# A nanobody against a Reyranella DUF6854 domain

An arginine stood out on one strand of the target, a DUF6854 domain-containing protein from Reyranella, presenting a positive charge beside aromatic helical residues. The binder was a 125-residue nanobody (VHH). All structures and effects here were computed, with predictions rather than assays deciding each outcome.

Target sequence: MTVTVVTRWTTPDAAASTAIAKRSKALWMKNGALDVRLNQIFTGPDTGNWLFIVVFADMAAYAKSFSTVSGSPDLQALLAENAKVGAVMHERMLLVGADI

Starting nanobody: QVQLQESGGGLVQPGGSLRLSCAASGLVSSIDSMGWFRQAPGKEREFVAMILWRIGKADYADSVKGRFTISRDNGKNTVYLQMDSLKPEDTAVYYCAAIYDYFTPSGNLSFKSSWGQGTQVTVSS

Modelled complex:
Amino acid sequence: MTVTVVTRWTTPDAAASTAIAKRSKALWMKNGALDVRLNQIFTGPDTGNWLFIVVFADMAAYAKSFSTVSGSPDLQALLAENAKVGAVMHERMLLVGADI
Amino acid sequence: QVQLQESGGGLVQPGGSLRLSCAASGLVSSIDSMGWFRQAPGKEREFVAMILWRIGKADYADSVKGRFTISRDNGKNTVYLQMDSLKPEDTAVYYCAAIYDYFTPSGNLSFKSSWGQGTQVTVSS
């Protein structure tokens, strides 16, 4: 049962934010993520916003990763860079995979 | 922020039982999940169990499945770990952890984790 964290962002500087997201991907992949993706929303009410998506194999992987990374200096530096660019997180969702 | 206080550790014989408690205080309305980790001497901290706060869905490390049960009391902002059929290899300091959303002083959404101080569980004859 996968666990996925989705965060929705706006940014005034897509190039800078994309570069930060690439480094953030490396951090999460090093800390137990199965996959990390960056998508831009092209339809619907949040068109133009970005989704940063981190997939974990199960709740154990999610719990270990988030409990370790959330207090780390590496993550804090990336969040500070995002703030300096003007990127804003508007939503954070935890998704639990259904068995289909 | 969220503060966590564990209790319920102690010394038991193999096959015995203990119940750990972890009470959360502070910004408790933003907790998305709570759980337990443990650390034996000379080993890295390892996952034991976690519960998703709003829906009550739980998951466990393979080494404790069928012996340990995590539960919650939303009215007391408390998570419990019922530990049955304890083995010497369960000896460790047990830490409570919570993952939660918070707003920075600038008003931006972010996330954090908090840890308790730990409670010792010793399983020995």
């Amino acid at each position: 049962m996968t666990v996925t964290v989705v965060t929705r962002w706006t940014t005034p500087d897509a190039a800078a934010s994309t570069a930060i997201a690439k480094r953030s991907k490396a951090l999460w992949m090093k800390n137990g993520a199965l996959d990390v993706r960056l998508n831009q929303i092209f339809t619907g009410p949040d068109t133009g916003n970005w989704l940063f998506i981190v997939v974990f194999a199960d709740m154990a992987a999610y719990a270990k990763s988030f409990s370790t990374v959330s207090g780390s200096p590496d993550l804090q530096a990336l969040l500070a860079e995002n703030a300096k660019v003007g990127a804003v997180m508007h939503e954070r969702m935890l998704l639990v995979g259904a068995d289909i | 922020q969220v503060q966590l206080q564990e209790s319920g550790g102690g010394l038991v014989q193999p096959g015995g039982s203990l119940r750990l408690s972890c009470a959360a205080s502070g910004l408790v309305s933003s907790i998305d999940s709570m759980g337990w980790f443990r650390q034996a001497p000379g080993k890295e901290r390892e996952f034991v169990a976690m519960i998703l706060w709003r829906i009550g869905k739980a998951d466990y490390a393979d080494s404790v499945k069928g012996r340990f049960t995590i539960s919650r009391d939303n009215g007391k902002n408390t998570v419990y770990l019922q530990m049955d059929s304890l083995k010497p290899e369960d000896t460790a300091v047990y830490y409570c952890a919570a993952i939660y959303d918070y707003f920075t002083p600038s008003g931006n959404l972010s996330f954090k984790s908090s840890w308790g101080q730990g409670t010792q569980v010793t399983v020995s004859s």

Numbering is sequential along each chain, not an antibody scheme. The arginine, target R92, formed salt bridges with binder D32 and D101, while the binder's framework and CDR3 covered target Y62, A63, F66 and S67. Each mutant was compared with its parent, the best design up to that point. Mutations always refer to the binder.

## CDR2 and CDR3 across the site

The first mutant combined A58Y in CDR2 with D101I and F111Y in CDR3. A58 had grazed target M59, D101 had paired with target R92, and F111 had nestled among target W28, F66, S70, L75, M89 and R92. On this prediction, the mutations would make binding much weaker. No reliable complex emerged. Losing a charge pair or burying a hydroxyl could have been costly, but neither was tested alone.

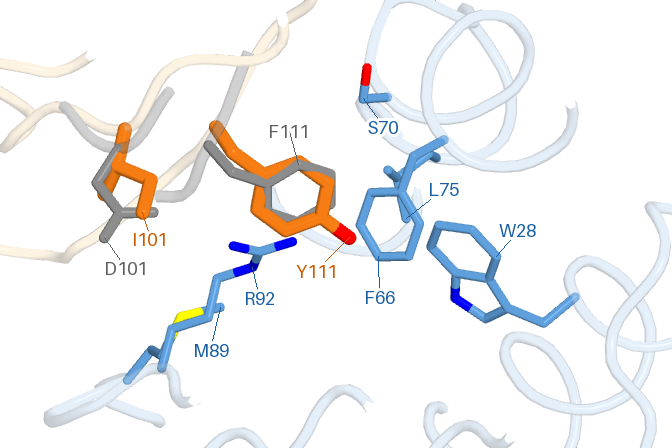
F111Y and D101I near target W28, F66, L75, M89 and R92, with old side chains gray, new ones orange and target residues blue. Throughout, dashed lines are the polar contacts of just the one model drawn; some don't hold up in repeat predictions, and the text doesn't count them.

L52A shortened a CDR2 leucine that had rested on target M59 and L94. In silico, affinity declined sharply relative to the parent. Alanine kept no consistent contact, suggesting that this greasy patch needed a longer nonpolar side chain.

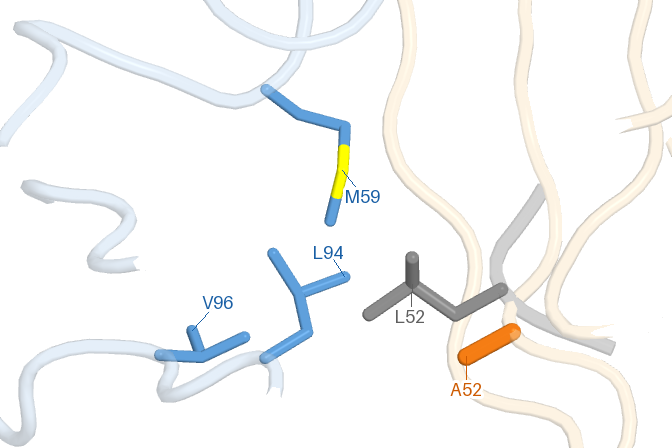
L52A beside target M59, L94 and V96.

L109Y replaced a CDR3 leucine lying against target M89 and E91. When introduced, it impaired predicted binding. Tyrosine kept those neighbours, reached target R92 and made a backbone hydrogen bond with M89, but binder S113 lost its bond to the target S67 backbone. The ring may have shifted the loop.

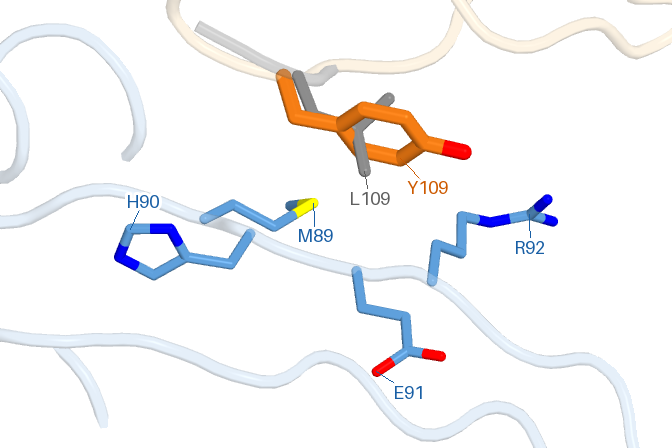
L109Y along target M89, H90, E91 and R92.

D59Q changed a CDR2 aspartate that had leaned on target M59. The model said it weakened the interface. Glutamine reached target D58 and hydrogen-bonded to the backbone of target M59 and A60. However, binder L52 left target L94, and binder S113 lost backbone-mediated bonds to target S67 and S70, perhaps outweighing the local gain.

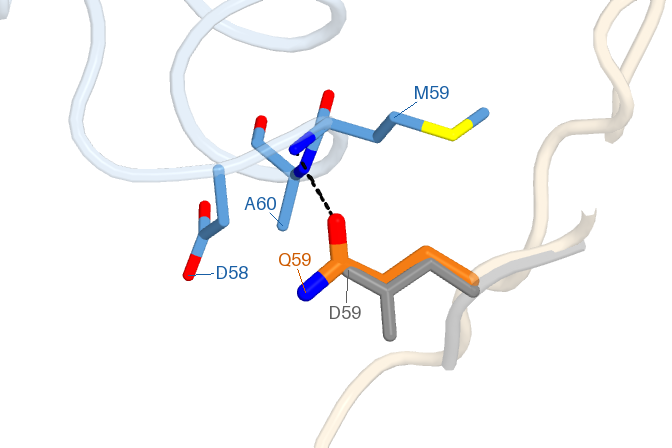
D59Q beside target D58, M59 and A60.

L52R, N108Y and S113Y came together. L52 had covered target M59 and L94, N108 in CDR3 had brushed target V88, and S113 had hydrogen-bonded to target S67 and S70. From what the model said, they likely diminished binding greatly. The nanobody could not be placed with confidence. Charge on a greasy patch and bulk against the helix were both plausible causes.

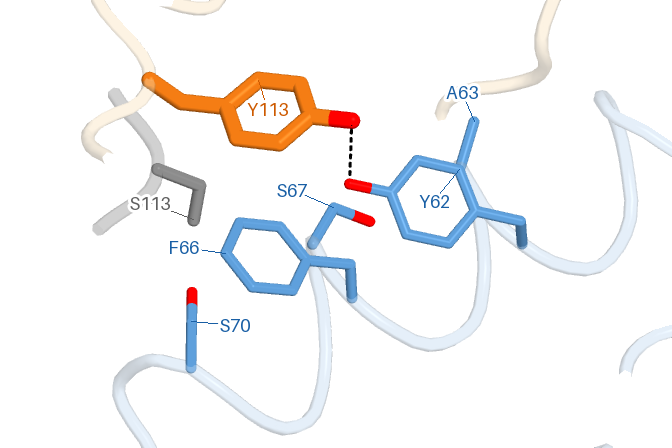
S113Y near target Y62, A63, F66, S67 and S70.

## The loops around target Y62, M89 and R92

S33V altered a CDR1 serine that had skimmed target Y62, and L109M replaced the leucine on target M89 and E91. The predicted affinity marked a decline from the parent. Valine only grazed target Y62 and L94, while methionine made the same contacts as the earlier tyrosine. Binder D32 lost its hydrogen bond to target Y62 and binder L52 left target L94, possibly reflecting crowding near position 33.

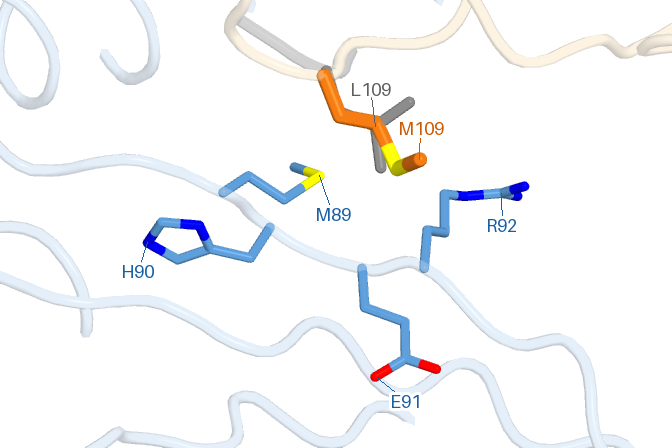
L109M along target M89, H90, E91 and R92.

K57R, D101Y and L109V changed the CDR2 lysine on target M1 and V96, an aspartate paired with target R92, and the leucine on target M89 and E91. On this prediction, binding would be weaker. Arginine retained only target M1, tyrosine lay against R92 without a salt bridge, and valine touched target L79 and M89. Binder F103 and F111 gained contacts with target M89 and L79, respectively, apparently too little to compensate.

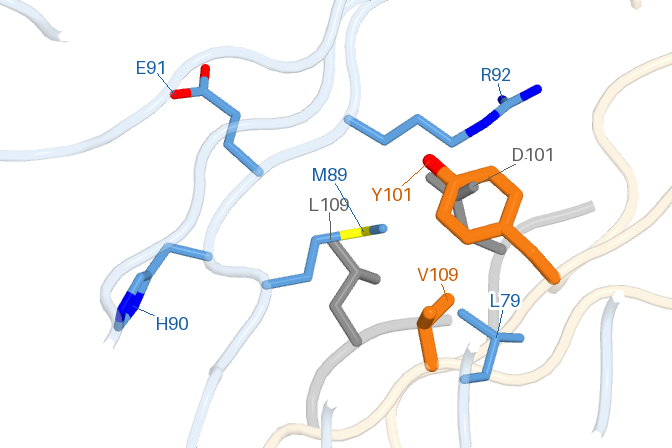
L109V and D101Y near target L79, M89, E91 and R92.

D32Y, D59Y and D101E replaced both partners of target R92 and the aspartate on target M59; D32 had also bonded to target Y62. In silico, affinity fell far below the parent's. No dependable binding geometry was found. Glutamate preserved the charge, but all the replacements were larger and may not have fitted together.

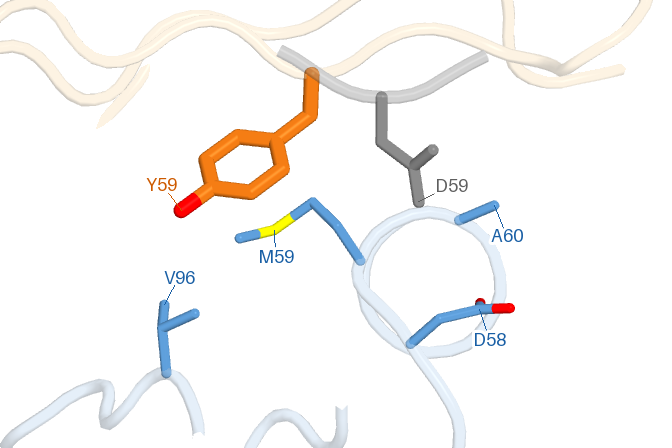
D59Y near target D58, M59, A60 and V96.

## The helical face and neighbouring strand

I99F, S110L and S113T all lay in CDR3. I99 had contacted target Y62 and F66, S110 had grazed target L79, and S113 had bonded to target S67 and S70. When introduced, they greatly improved predicted binding, and this mutant became the parent. Phenylalanine spread across target Y62, A63, F66 and S67, leucine still only grazed L79, and threonine bonded to S70. Binder N108 gained a hydrogen bond to the target M89 backbone, while binder D32 lost its bond to Y62. Broader coverage of the helix may have helped, though no mutation was isolated.

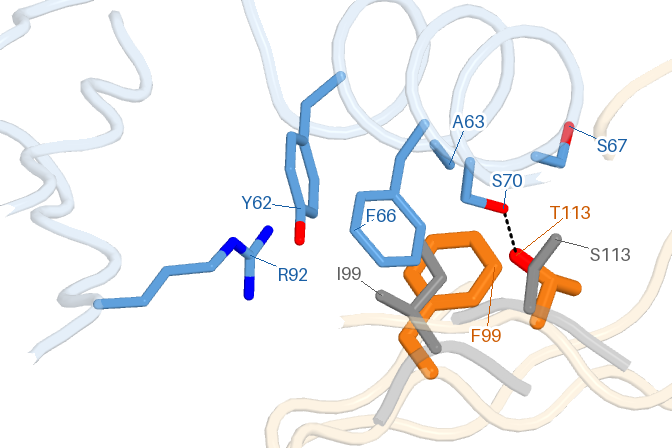
I99F and S113T near target Y62, A63, F66, S67, S70 and R92.

D32V removed the CDR1 aspartate still paired with target R92. The model said it strengthened the interface, and it was carried forward. Valine merely brushed target Y62 and L94, but binder M50 reached Y62, binder L110 settled onto target L79, and the binder L109 backbone bonded to R92. Binder F111 left target M89, and T113 lost a bond to target S70. With binder D101 already pairing with R92, a second carboxylate may not have repaid the cost of shedding water.

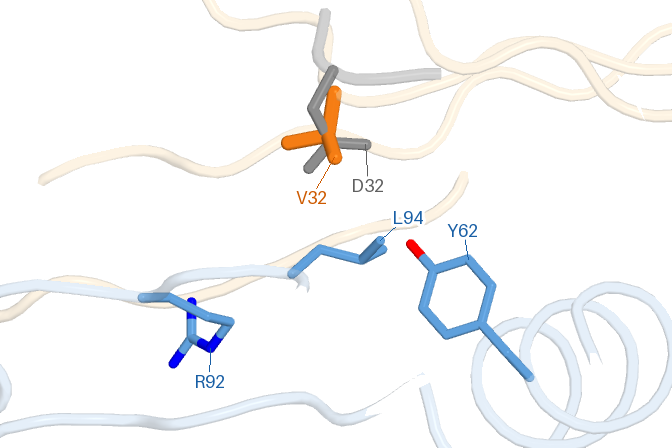
D32V beside target Y62, R92 and L94.

S33A and F103R replaced residues that had only skimmed target Y62 and H90, respectively. From what the model said, they likely enhanced binding, and both entered the parent. Alanine had no persistent contact, and binder F99 drew away from Y62. The CDR3 arginine hydrogen-bonded to the H90 backbone, a plausible gain from placing a long donor beside the strand.

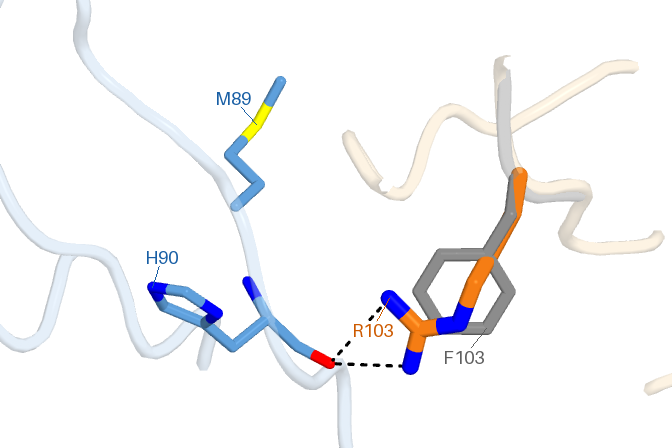
F103R beside target M89 and H90.

## CDR3 and its CDR1 neighbours

N108I, L109Q and F111E came next. N108 had bonded to the target M89 backbone, L109 had run along target M89 to R92 with backbone hydrogen bonds, and F111 had sat among target W28, F66, S70, L75 and R92. The predicted affinity marked a steep decline from the parent. Isoleucine contacted target A83 instead, glutamine kept only packing on M89, and binder R103 lost its bond to target H90. Glutamate formed a salt bridge with R92 but left W28, S70 and L75, probably a poor exchange in a largely hydrophobic pocket.

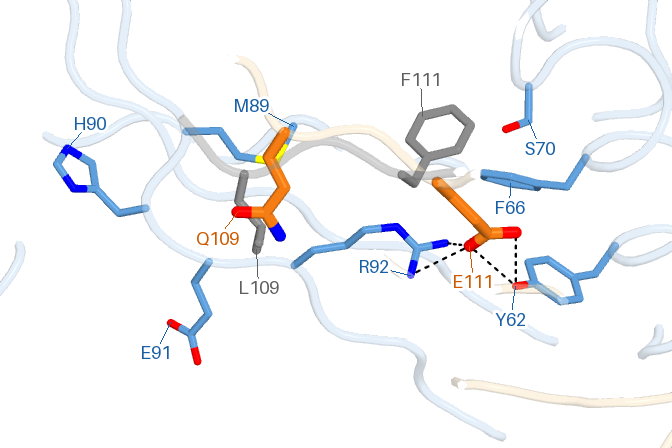
F111E and L109Q near target F66, S70, M89, E91 and R92.

V28T, R103W and T113S changed a CDR1 valine without stable contacts, the arginine bonded to target H90, and the threonine that lay on target S67 and bonded through its backbone to target S70. On this prediction, binding would be much weaker. T28 stayed clear of the target, while W103 and S113 only grazed H90 and S70. Losing both polar anchors probably contributed.

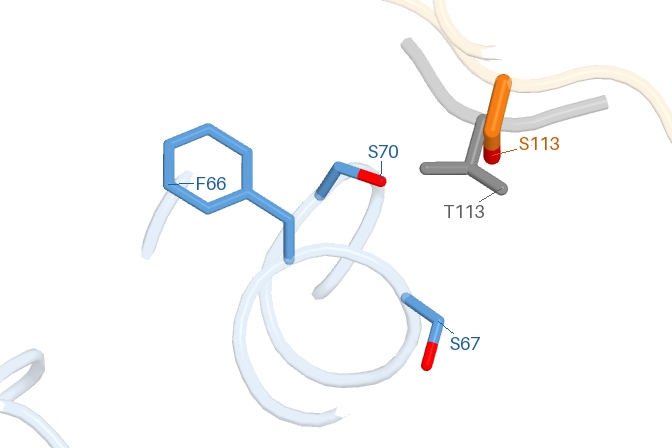
T113S beside target F66, S67 and S70.

A33S, L110G and T113S altered the noncontacting alanine, the leucine on target L79, and the threonine on target S67 and S70. In silico, affinity dropped far below the parent's. S33, G110 and S113 hydrogen-bonded to target Y62, R92 and S70, respectively, yet the packing by positions 110 and 113 disappeared. The new bonds apparently could not replace it, and glycine may also have loosened the loop.

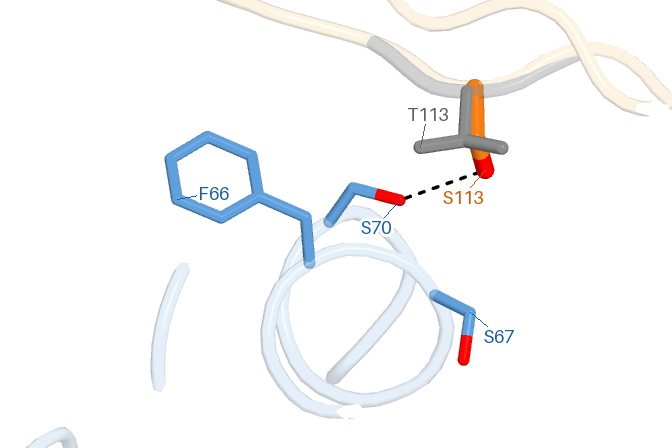
T113S near target F66, S67 and S70.

V32T, F99L and K112Q replaced the valine near target Y62 and L94, the ring on target A63, F66 and S67, and a CDR3 lysine grazing target S70. When introduced, they severely impaired predicted binding. T32 brushed only Y62, and Q112 skimmed target S70 and G71. L99 packed on Y62 alone, so uncovering the rest of the helix was a likely contributor.

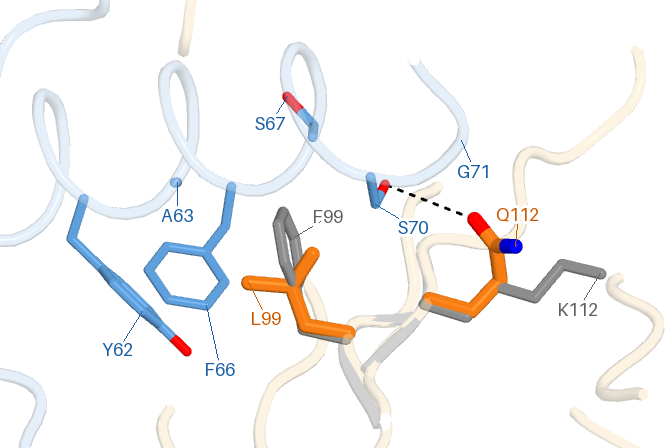
F99L and K112Q near target Y62, A63, F66, S67, S70 and G71.

N108R changed the asparagine that had packed against target M89 and bonded to its backbone. The model said it greatly weakened the interface. Arginine lay against target A83 instead, and binder L109 lost its bonds to target M89 and R92 and its contact with H90. The compact amide seemed to hold this stretch of CDR3 against the strand.

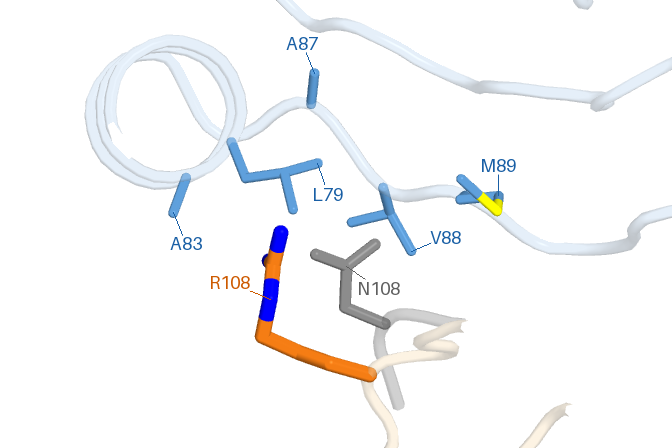
N108R near target L79, A83, A87, V88 and M89.

R103K replaced the arginine bonded to the target H90 backbone. From what the model said, it likely diminished binding. Lysine kept the charge but no lasting contact, suggesting that arginine's reach and hydrogen-bonding geometry mattered.

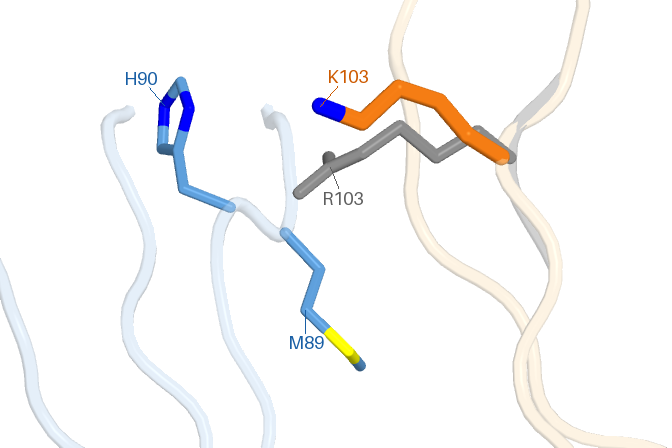
R103K beside target M89 and H90.

## The whole interface

The best design carried D32V, S33A, I99F, F103R, S110L and S113T. Its interface was modelled with confidence, and its predicted binding was far stronger than at the start.

Final nanobody: QVQLQESGGGLVQPGGSLRLSCAASGLVSSIVAMGWFRQAPGKEREFVAMILWRIGKADYADSVKGRFTISRDNGKNTVYLQMDSLKPEDTAVYYCAAFYDYRTPSGNLLFKTSWGQGTQVTVSS

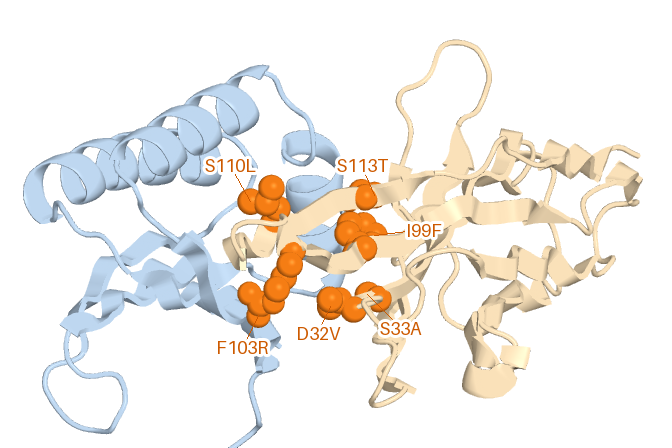
The final complex, with the target pale blue, the binder pale orange and the side chains that differ from the start as orange spheres.

The predictions favored nonpolar coverage: binder L52 on target M59 and L94, F99 on target A63, F66 and S67, and F111 among target W28, F66 and L75. They also favored L110 on target L79 and T113 against target S67 and S70, though the evidence for positions 99, 110, 111 and 113 came from combined mutations. Binder F37, F47, M50 and W115 completed the helical contact.

Along the target strand from M89 to R92, the predictions favored backbone hydrogen bonds from binder N108, L109 and R103. One acidic partner for R92, binder D101, appeared sufficient, with valine preferred at binder position 32. They disfavored shortening L52, extending D59 to glutamine, replacing N108 with arginine, putting tyrosine at 109 or lysine at 103, and giving up hydrophobic packing for extra polar contacts.